The target is a bacterial 2Fe-2S ferredoxin, a small electron-carrying protein. Its binding site combines an arginine-rich N-terminal stretch with neighboring strands and loops that carry aromatic side chains.

Target sequence: MVGARRMTGRGAAAGALRRAGRMSQYERHVFVCDGKRCGRDGSEDVRDALKECVSRAGLKKRVRINRAGCLGQCGHGPMVVVYPEGVWYAGVDAAGGRRIGEEHLIGGRVVSALRYVAPPGDNKR

The starting design is a 92-residue minibinder: MKLYIQIEEEDDGQYVYIITDKDTIILEKIKDVKDIIYTKDYLSIMADDEKGNYIALLFELENDKIKPKLKIEKIEYYDDDDDDDEIKGFIL

This is the structural model for those sequences.
Amino acid sequence: MVGARRMTGRGAAAGALRRAGRMSQYERHVFVCDGKRCGRDGSEDVRDALKECVSRAGLKKRVRINRAGCLGQCGHGPMVVVYPEGVWYAGVDAAGGRRIGEEHLIGGRVVSALRYVAPPGDNKR
Amino acid sequence: MKLYIQIEEEDDGQYVYIITDKDTIILEKIKDVKDIIYTKDYLSIMADDEKGNYIALLFELENDKIKPKLKIEKIEYYDDDDDDDEIKGFIL
């Protein structure tokens, strides 16, 4: 459960508490999500391609990559989501993963040909 | 923008406070925060929820507001660099 605001008369941080925020800081956080039927094959191949690009470019400490299960389906093959840009890619195979690694993660440019545009807006149908 | 993240341990779990100059979000029903990942303008709280699922909660930080953007409920523990689990779990 997320997003609930809690107020309490004691110890709550709702007031003005502050703490030194010590967090893992990366330039990008990438999620590789299974398509519906991929299991290990689809998203694993994509993740491996991305990790190889990141490793070869010396970016392992600057780009975090996590593999996740299906993000609610879309059914568009393996997906890759890149933050902080919030860019979603769909239908990504290993070659697509290399393009994303080279152009986006290393080069800073979105791979328009693979971009998936349909998330939430509002109830996207 | 100033961003503070504070975790309070209570009897019923952890409470995670995400605080900016204009906004505060409190995450409840978190069993254990595993990582807090910050990139420019986005914050990801990676945690075990009370059901034991490894999740990621992503927030966009814009104009001192905290906007929940995505919840991912099936993060693979093995994706943590593959340095241990996926390979090791088999040979053990």
């Amino acid at each position: 459960m997320v997003g609930a605001r809690r107020m309490t008369g004691r110890g709550a941080a709702a007031g003005a508490l502050r703490r030194a925020g010590r967090m893992s800081q990366y330039e990008r956080h990438v999620f590789v999500c299974d398509g519906k039927r991929c299991g290990r094959d689809g998203s694993e191949d994509v993740r491996d391609a991305l990790k190889e690009c990141v490793s070869r470019a010396g970016l392992k400490k600057r780009v975090r990559i996590n593999r996740a299960g299906c993000l609610g389906q879309c059914g568009h093959g393996p997906m890759v989501v890149v933050y902080p840009e919030g860019v979603w890619y769909a239908g990504v195979d290993a070659a697509g993963g290399r393009r994303i690694g080279e152009e986006h993660l290393i080069g800073g440019r979105v791979v328009s040909a693979l971009r998936y545009v349909a998330p939430p807006g509002d109830n996207k149908r | 923008m100033k961003l503070y993240i504070q975790i309070e341990e209570e009897d019923d779990g952890q409470y995670v406070y995400i605080i900016t100059d204009k906004d505060t979000i409190i995450l409840e029903k978190i069993k254990d925060v595993k990582d807090i990942i910050y990139t420019k303008d986005y914050l990801s709280i990676m945690a075990d929820d009370e059901k034991g699922n490894y999740i990621a909660l992503l927030f966009e930080l814009e104009n001192d507001k905290i906007k929940p953007k995505l919840k991912i409920e099936k993060i693979e523990y093995y994706d943590d660099d593959d340095d241990d689990d996926e390979i090791k779990g088999f040979i053990l």

None of these binders has been made or tested, so all structures and binding effects are predictions. Every swap is in the binder, and each design is built from, and compared with, the best design so far.

## Position 42

What does Y42->F do in the binder's fifth strand? It is computed to be neutral and is not kept. Phenylalanine rests against target Y83 and P84 just as tyrosine does, suggesting that the hydroxyl adds little. Elsewhere, binder T39 loses target R28, and binder D79 loses its salt bridge to target R47.

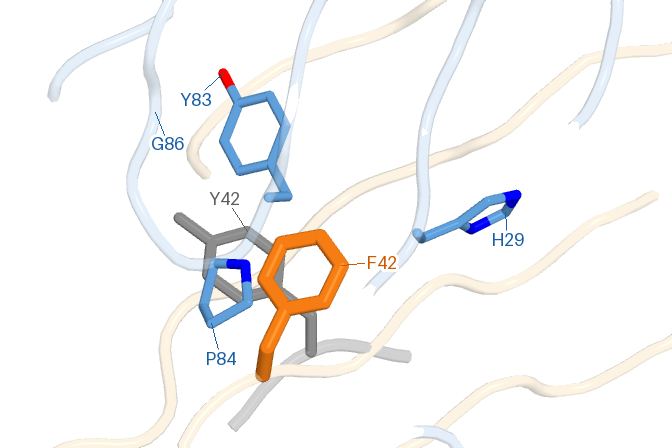
Y42->F near target Y83 and P84, with the old side chain gray, the new one orange and target residues blue. The close-ups each come from a single predicted structure, whose polar contacts are dashed; the text counts only contacts that most of the models share.

## Positions 40, 42 and 58

How does K40->N + Y42->N + L58->F fare? The set is computed to be strongly unfavorable, and the binder cannot be placed reliably. Beforehand, binder K40 grazes target P84, Y42 covers target Y83 and P84, and L58 meets target F31 and Y83. Losing a ring or crowding this nonpolar patch could hurt, but no swap is isolated.

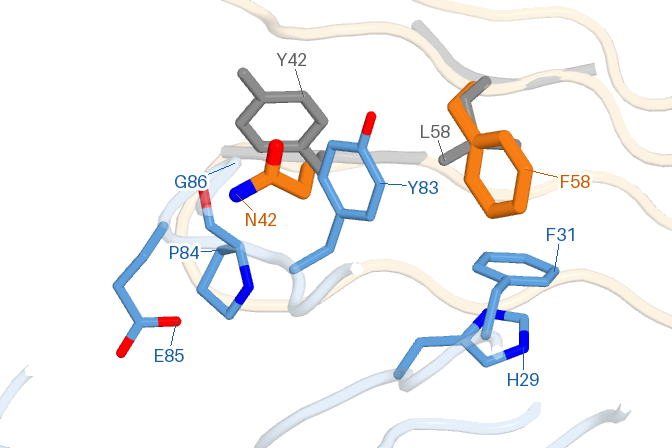
Y42->N and L58->F, overlaid on the earlier pose near target F31, Y83 and P84.

## Positions 6, 25 and 58

What follows from Q6->F + I25->A + L58->S? This too is computed to be strongly unfavorable, leaving no dependable binding arrangement. Binder Q6 originally lies against target L17 and R19, while I25 brushes target A4. Small, polar serine seems a poor substitute for leucine beside the target's aromatic rings, though any of the swaps could contribute.

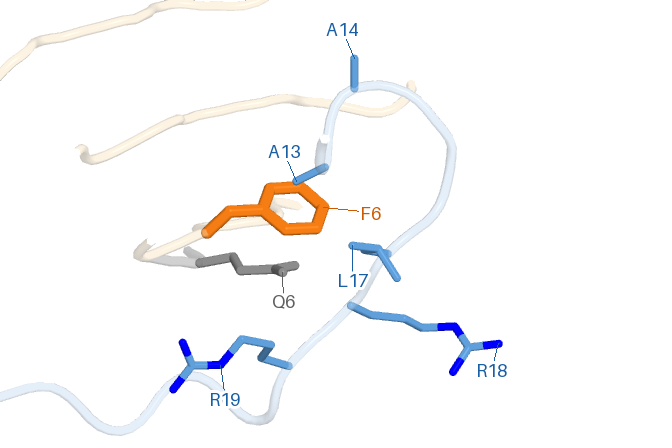
Q6->F, overlaid on the earlier pose near target L17, R18 and R19.

## Positions 4, 72 and 73

And Y4->K + I72->P + E73->K, in the first and seventh strands? The combination is computed to be strongly unfavorable. Binder I72's contacts with target F31 and L71 vanish, neither lysine finds a lasting partner, and the binder moves. Proline may disrupt the strand, and added positive charge may suit this basic target poorly.

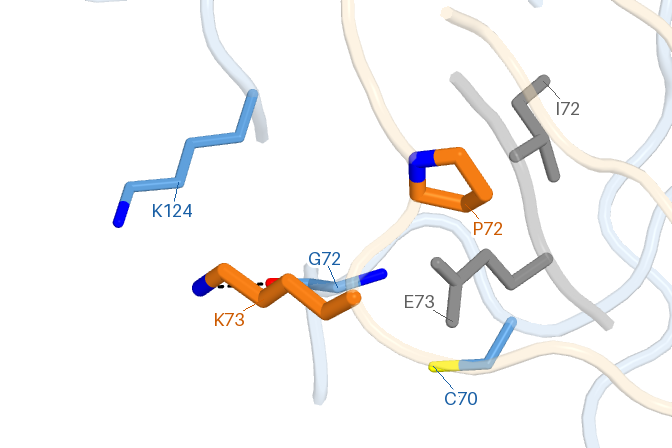
I72->P and E73->K near target C70, G72 and K124, with the old binder overlaid on the new pose.

## Positions 37, 38 and 58

Where does I37->E + Y38->I + L58->K lead? To a design computed to be strongly unfavorable, with its placement uncertain. In the starting design, binder I37 nestles against target Y26, H29 and R64, while Y38 forms backbone hydrogen bonds with target S24 and Y26. Burying charges at 37 and 58 is a plausible cost, although the effects cannot be separated.

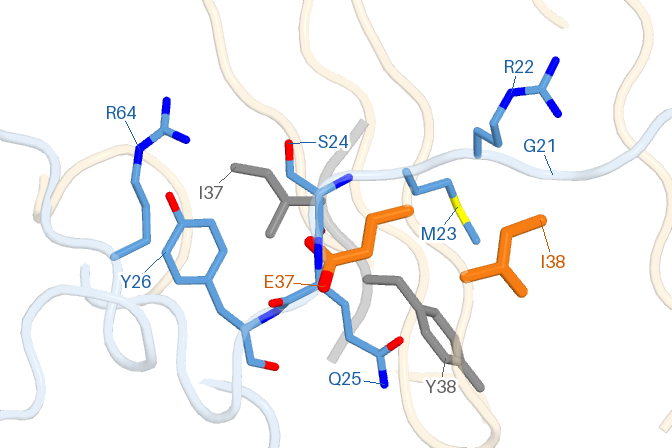
I37->E and Y38->I, overlaid on the earlier pose near target S24, Q25, Y26 and R64.

## Positions 87 and 91

What about I87->Y + I91->V, in the binder's tail? The pair is computed to be favorable and becomes the best design so far. Neither position keeps in touch with the target, before or after, and binder I75 loses target F31. The contacts do not explain the gain.

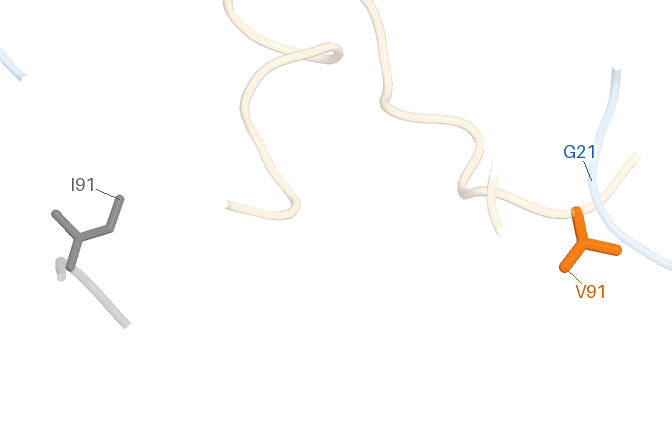
I91->V near target G21, with the old binder overlaid on the new pose.

## Position 38

What does Y38->L bring to the fourth strand? It is computed to be favorable and is carried forward. Leucine retains the backbone bonds to target S24 and Y26 and the contact with target Q25, so the ring appears dispensable. A smaller side chain may fit more comfortably, but the unchanged contacts leave the reason open.

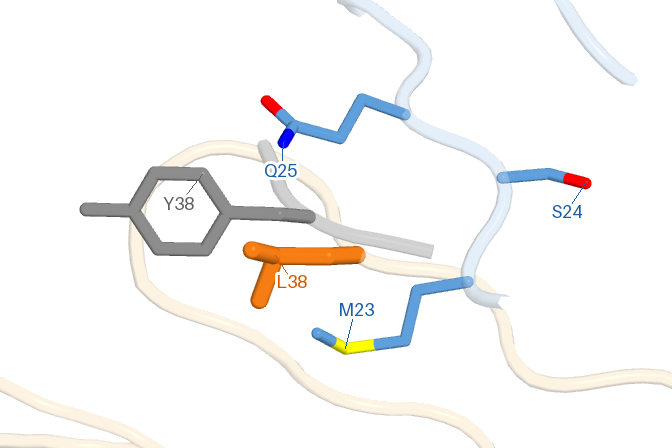
Y38->L beside target M23, S24 and Q25.

## Positions 12, 21 and 70

How does the binder take D12->N + D21->E + L70->M? Together they are computed to be favorable, and all are kept. Loop positions 12 and 21 stay clear of the target. Binder M70 keeps leucine's contact with target W88 and trades target N123 for L71, while binder I7 gains target G21. Flexible methionine may suit this nonpolar surface, but it cannot be credited alone.

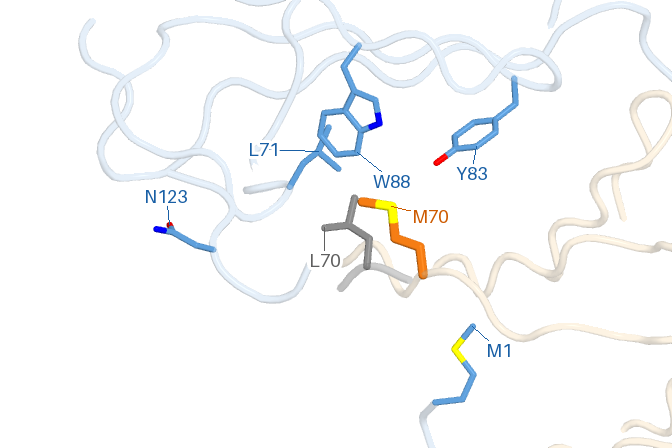
L70->M near target L71, W88 and N123.

## Position 39

What happens with T39->A in the fourth strand? It is computed to make little difference and is set aside. Threonine touches target Y26 through H29 and P84, whereas alanine reaches only R28. Binder I7 also loses target R19, and binder I5 switches its backbone bond from target G21 to A20. Threonine's broad contact apparently contributes less than its extent suggests.

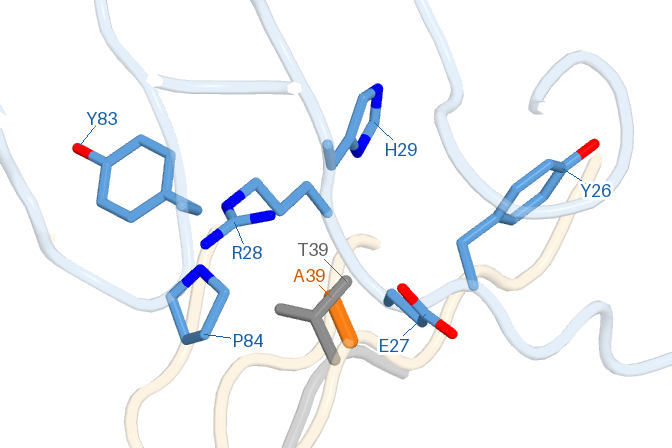
T39->A beside target Y26, E27, R28, H29 and P84.

## Position 40

What is the effect of K40->L in the adjoining loop? This single swap is computed to be strongly unfavorable, and no trustworthy complex emerges. Lysine's contact with target P84 hardly explains so large an effect. Since the design with asparagine here also fares badly, lysine's length or charge may help support the loop.

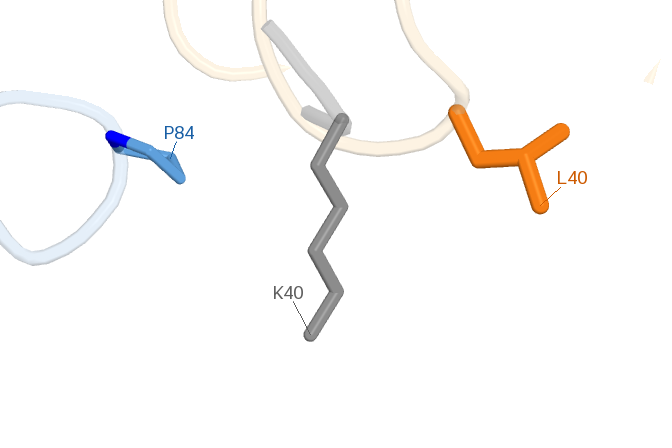
K40->L, overlaid on the earlier pose near target P84.

## Positions 7 and 23

How does I7->E + D23->W turn out? It is computed to be strongly unfavorable. Binder E7 gains a salt bridge to target R18 but gives up isoleucine's backbone bond to R19 and its contacts with R19 and G21. Binder W23 only skims target R5 through M7, forfeiting aspartate's salt bridge to R6. The binder repositions, and the new ion pair seems insufficient compensation.

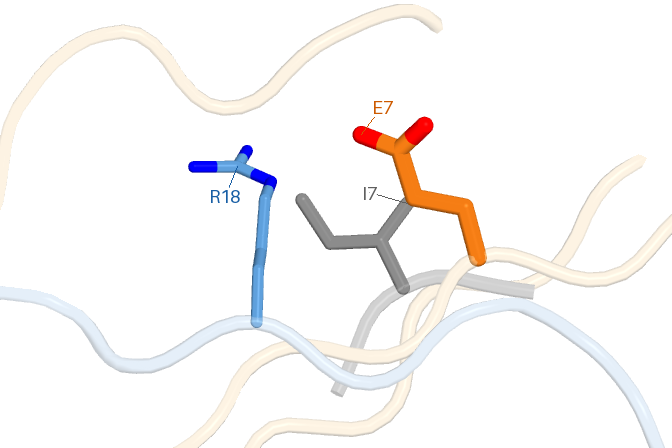
I7->E near target R18, with the old binder overlaid on the new pose.

## Positions 36 and 74

What comes of I36->H + K74->Q? The pair is computed to be unfavorable. Binder I36 lies along target G21 through M23 and pairs with the S24 backbone, whereas histidine only hydrogen-bonds to the R22 backbone. Binder Q74 preserves lysine's backbone bond to target G69. The binder shifts and its first strand changes partners, making position 36 the likelier cause.

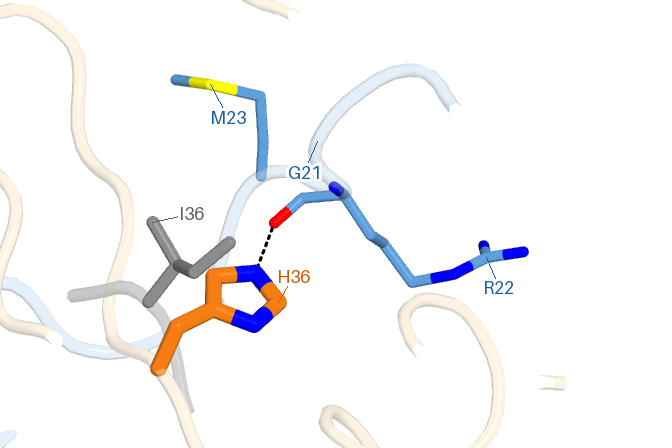
I36->H beside target G21, R22 and M23.

## Position 59

And F59->M, in the sixth strand? The swap is computed to be unfavorable. Phenylalanine rests against target M1, a contact methionine does not sustain. Binder I5 and E9 also lose backbone bonds to target G21 and L17, so the ring may help brace the wider interface.

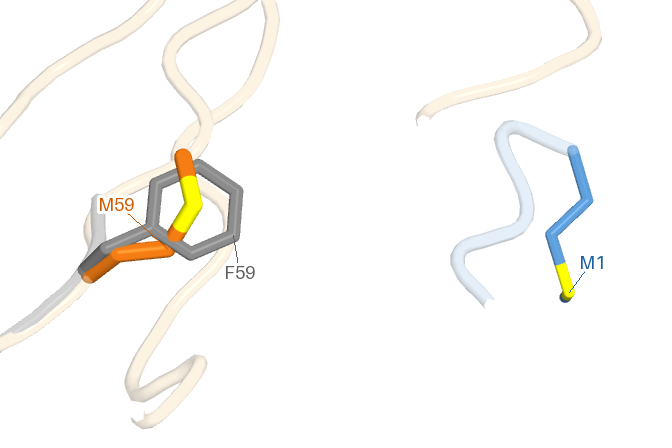
F59->M near target M1.

## Positions 35 and 36

What does D35->I + I36->V do to the fourth strand? It is computed to be strongly unfavorable. Isoleucine at 35 cannot reproduce aspartate's salt bridge to target R64 or its hydrogen bond to S24. Valine at 36 merely grazes target S24, and the binder settles differently. Both polar anchoring and nonpolar fit are lost, and either could matter.

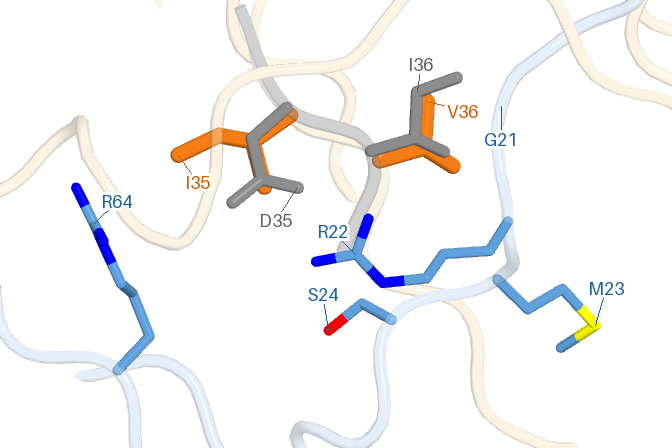
D35->I and I36->V near target G21 through S24 and R64.

## Positions 5, 71 and 73

How does I5->H + K71->E + E73->W compare? The set is computed to be strongly unfavorable. Binder W73 spreads across target F31, L71, V81, Y83 and W88, but glutamate's backbone bond to target G69 is gone. Binder H5 loses target M23 and the backbone bond to G21, and binder E71 lets go of target V2. With the binder displaced, the extra nonpolar contact appears not to offset the lost strand pairing.

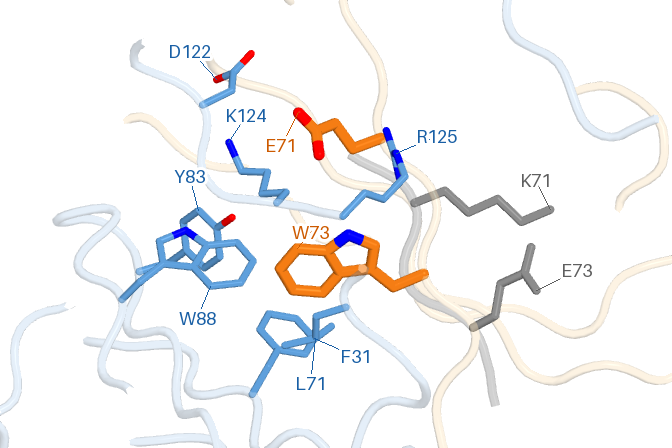
K71->E and E73->W near target F31, L71, Y83 and W88.

## Position 17

What does Y17->W change in the second strand? It is computed to be about neutral and is not kept. Tyrosine touches target M7, while tryptophan touches target A12 instead, apparently an even exchange.

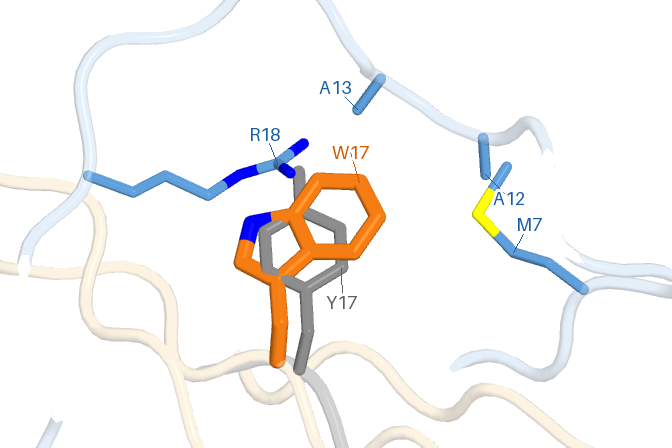
Y17->W near target M7 and A12.

## The resulting binder

The best design overall carries D12->N + D21->E + Y38->L + L70->M + I87->Y + I91->V. It is computed to be far more favorable than the start, with a confidently modelled interface.

Its sequence: MKLYIQIEEEDNGQYVYIITEKDTIILEKIKDVKDIILTKDYLSIMADDEKGNYIALLFELENDKIKPKMKIEKIEYYDDDDDDDEYKGFVL

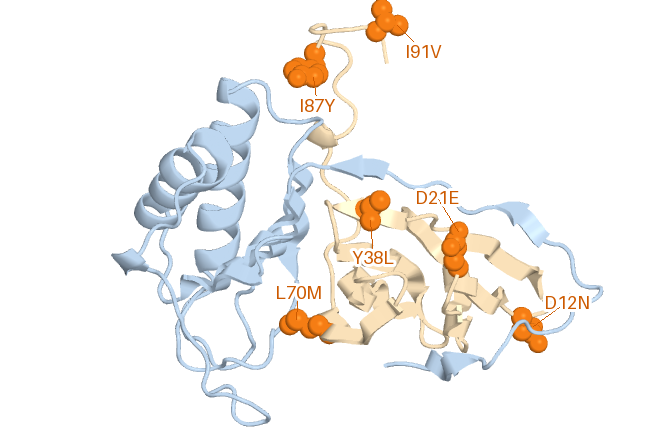
The whole final complex, with the target pale blue, the binder pale orange and side chains that differ from the start as orange spheres.

## What the predictions favor

The predictions favor preserving backbone pairing: binder 5, 7 and 9 with target G21, R19 and L17; binder 36 and 38 with target S24 and Y26; and binder 73 and 74 with target G69. Isoleucine at 5, 7, 36 and 37 and leucine at 38 supply the accompanying nonpolar fit.

Binder L58, M70 and I72 cover the target patch of F31, L71, Y83 and W88, while binder 42 accepts tyrosine or phenylalanine. Acidic binder residues meet the target's arginines, notably D23 with R6, D35 with R64, and E76 and D79 with R47. Binder K40 and F59 are favored over their single replacements, whereas 17 and 39 tolerate the swaps tried.

The combined swaps argue, less certainly, against proline in a contacting strand, polar or charged residues at the nonpolar anchors, and trading backbone pairing for a new salt bridge or a larger ring.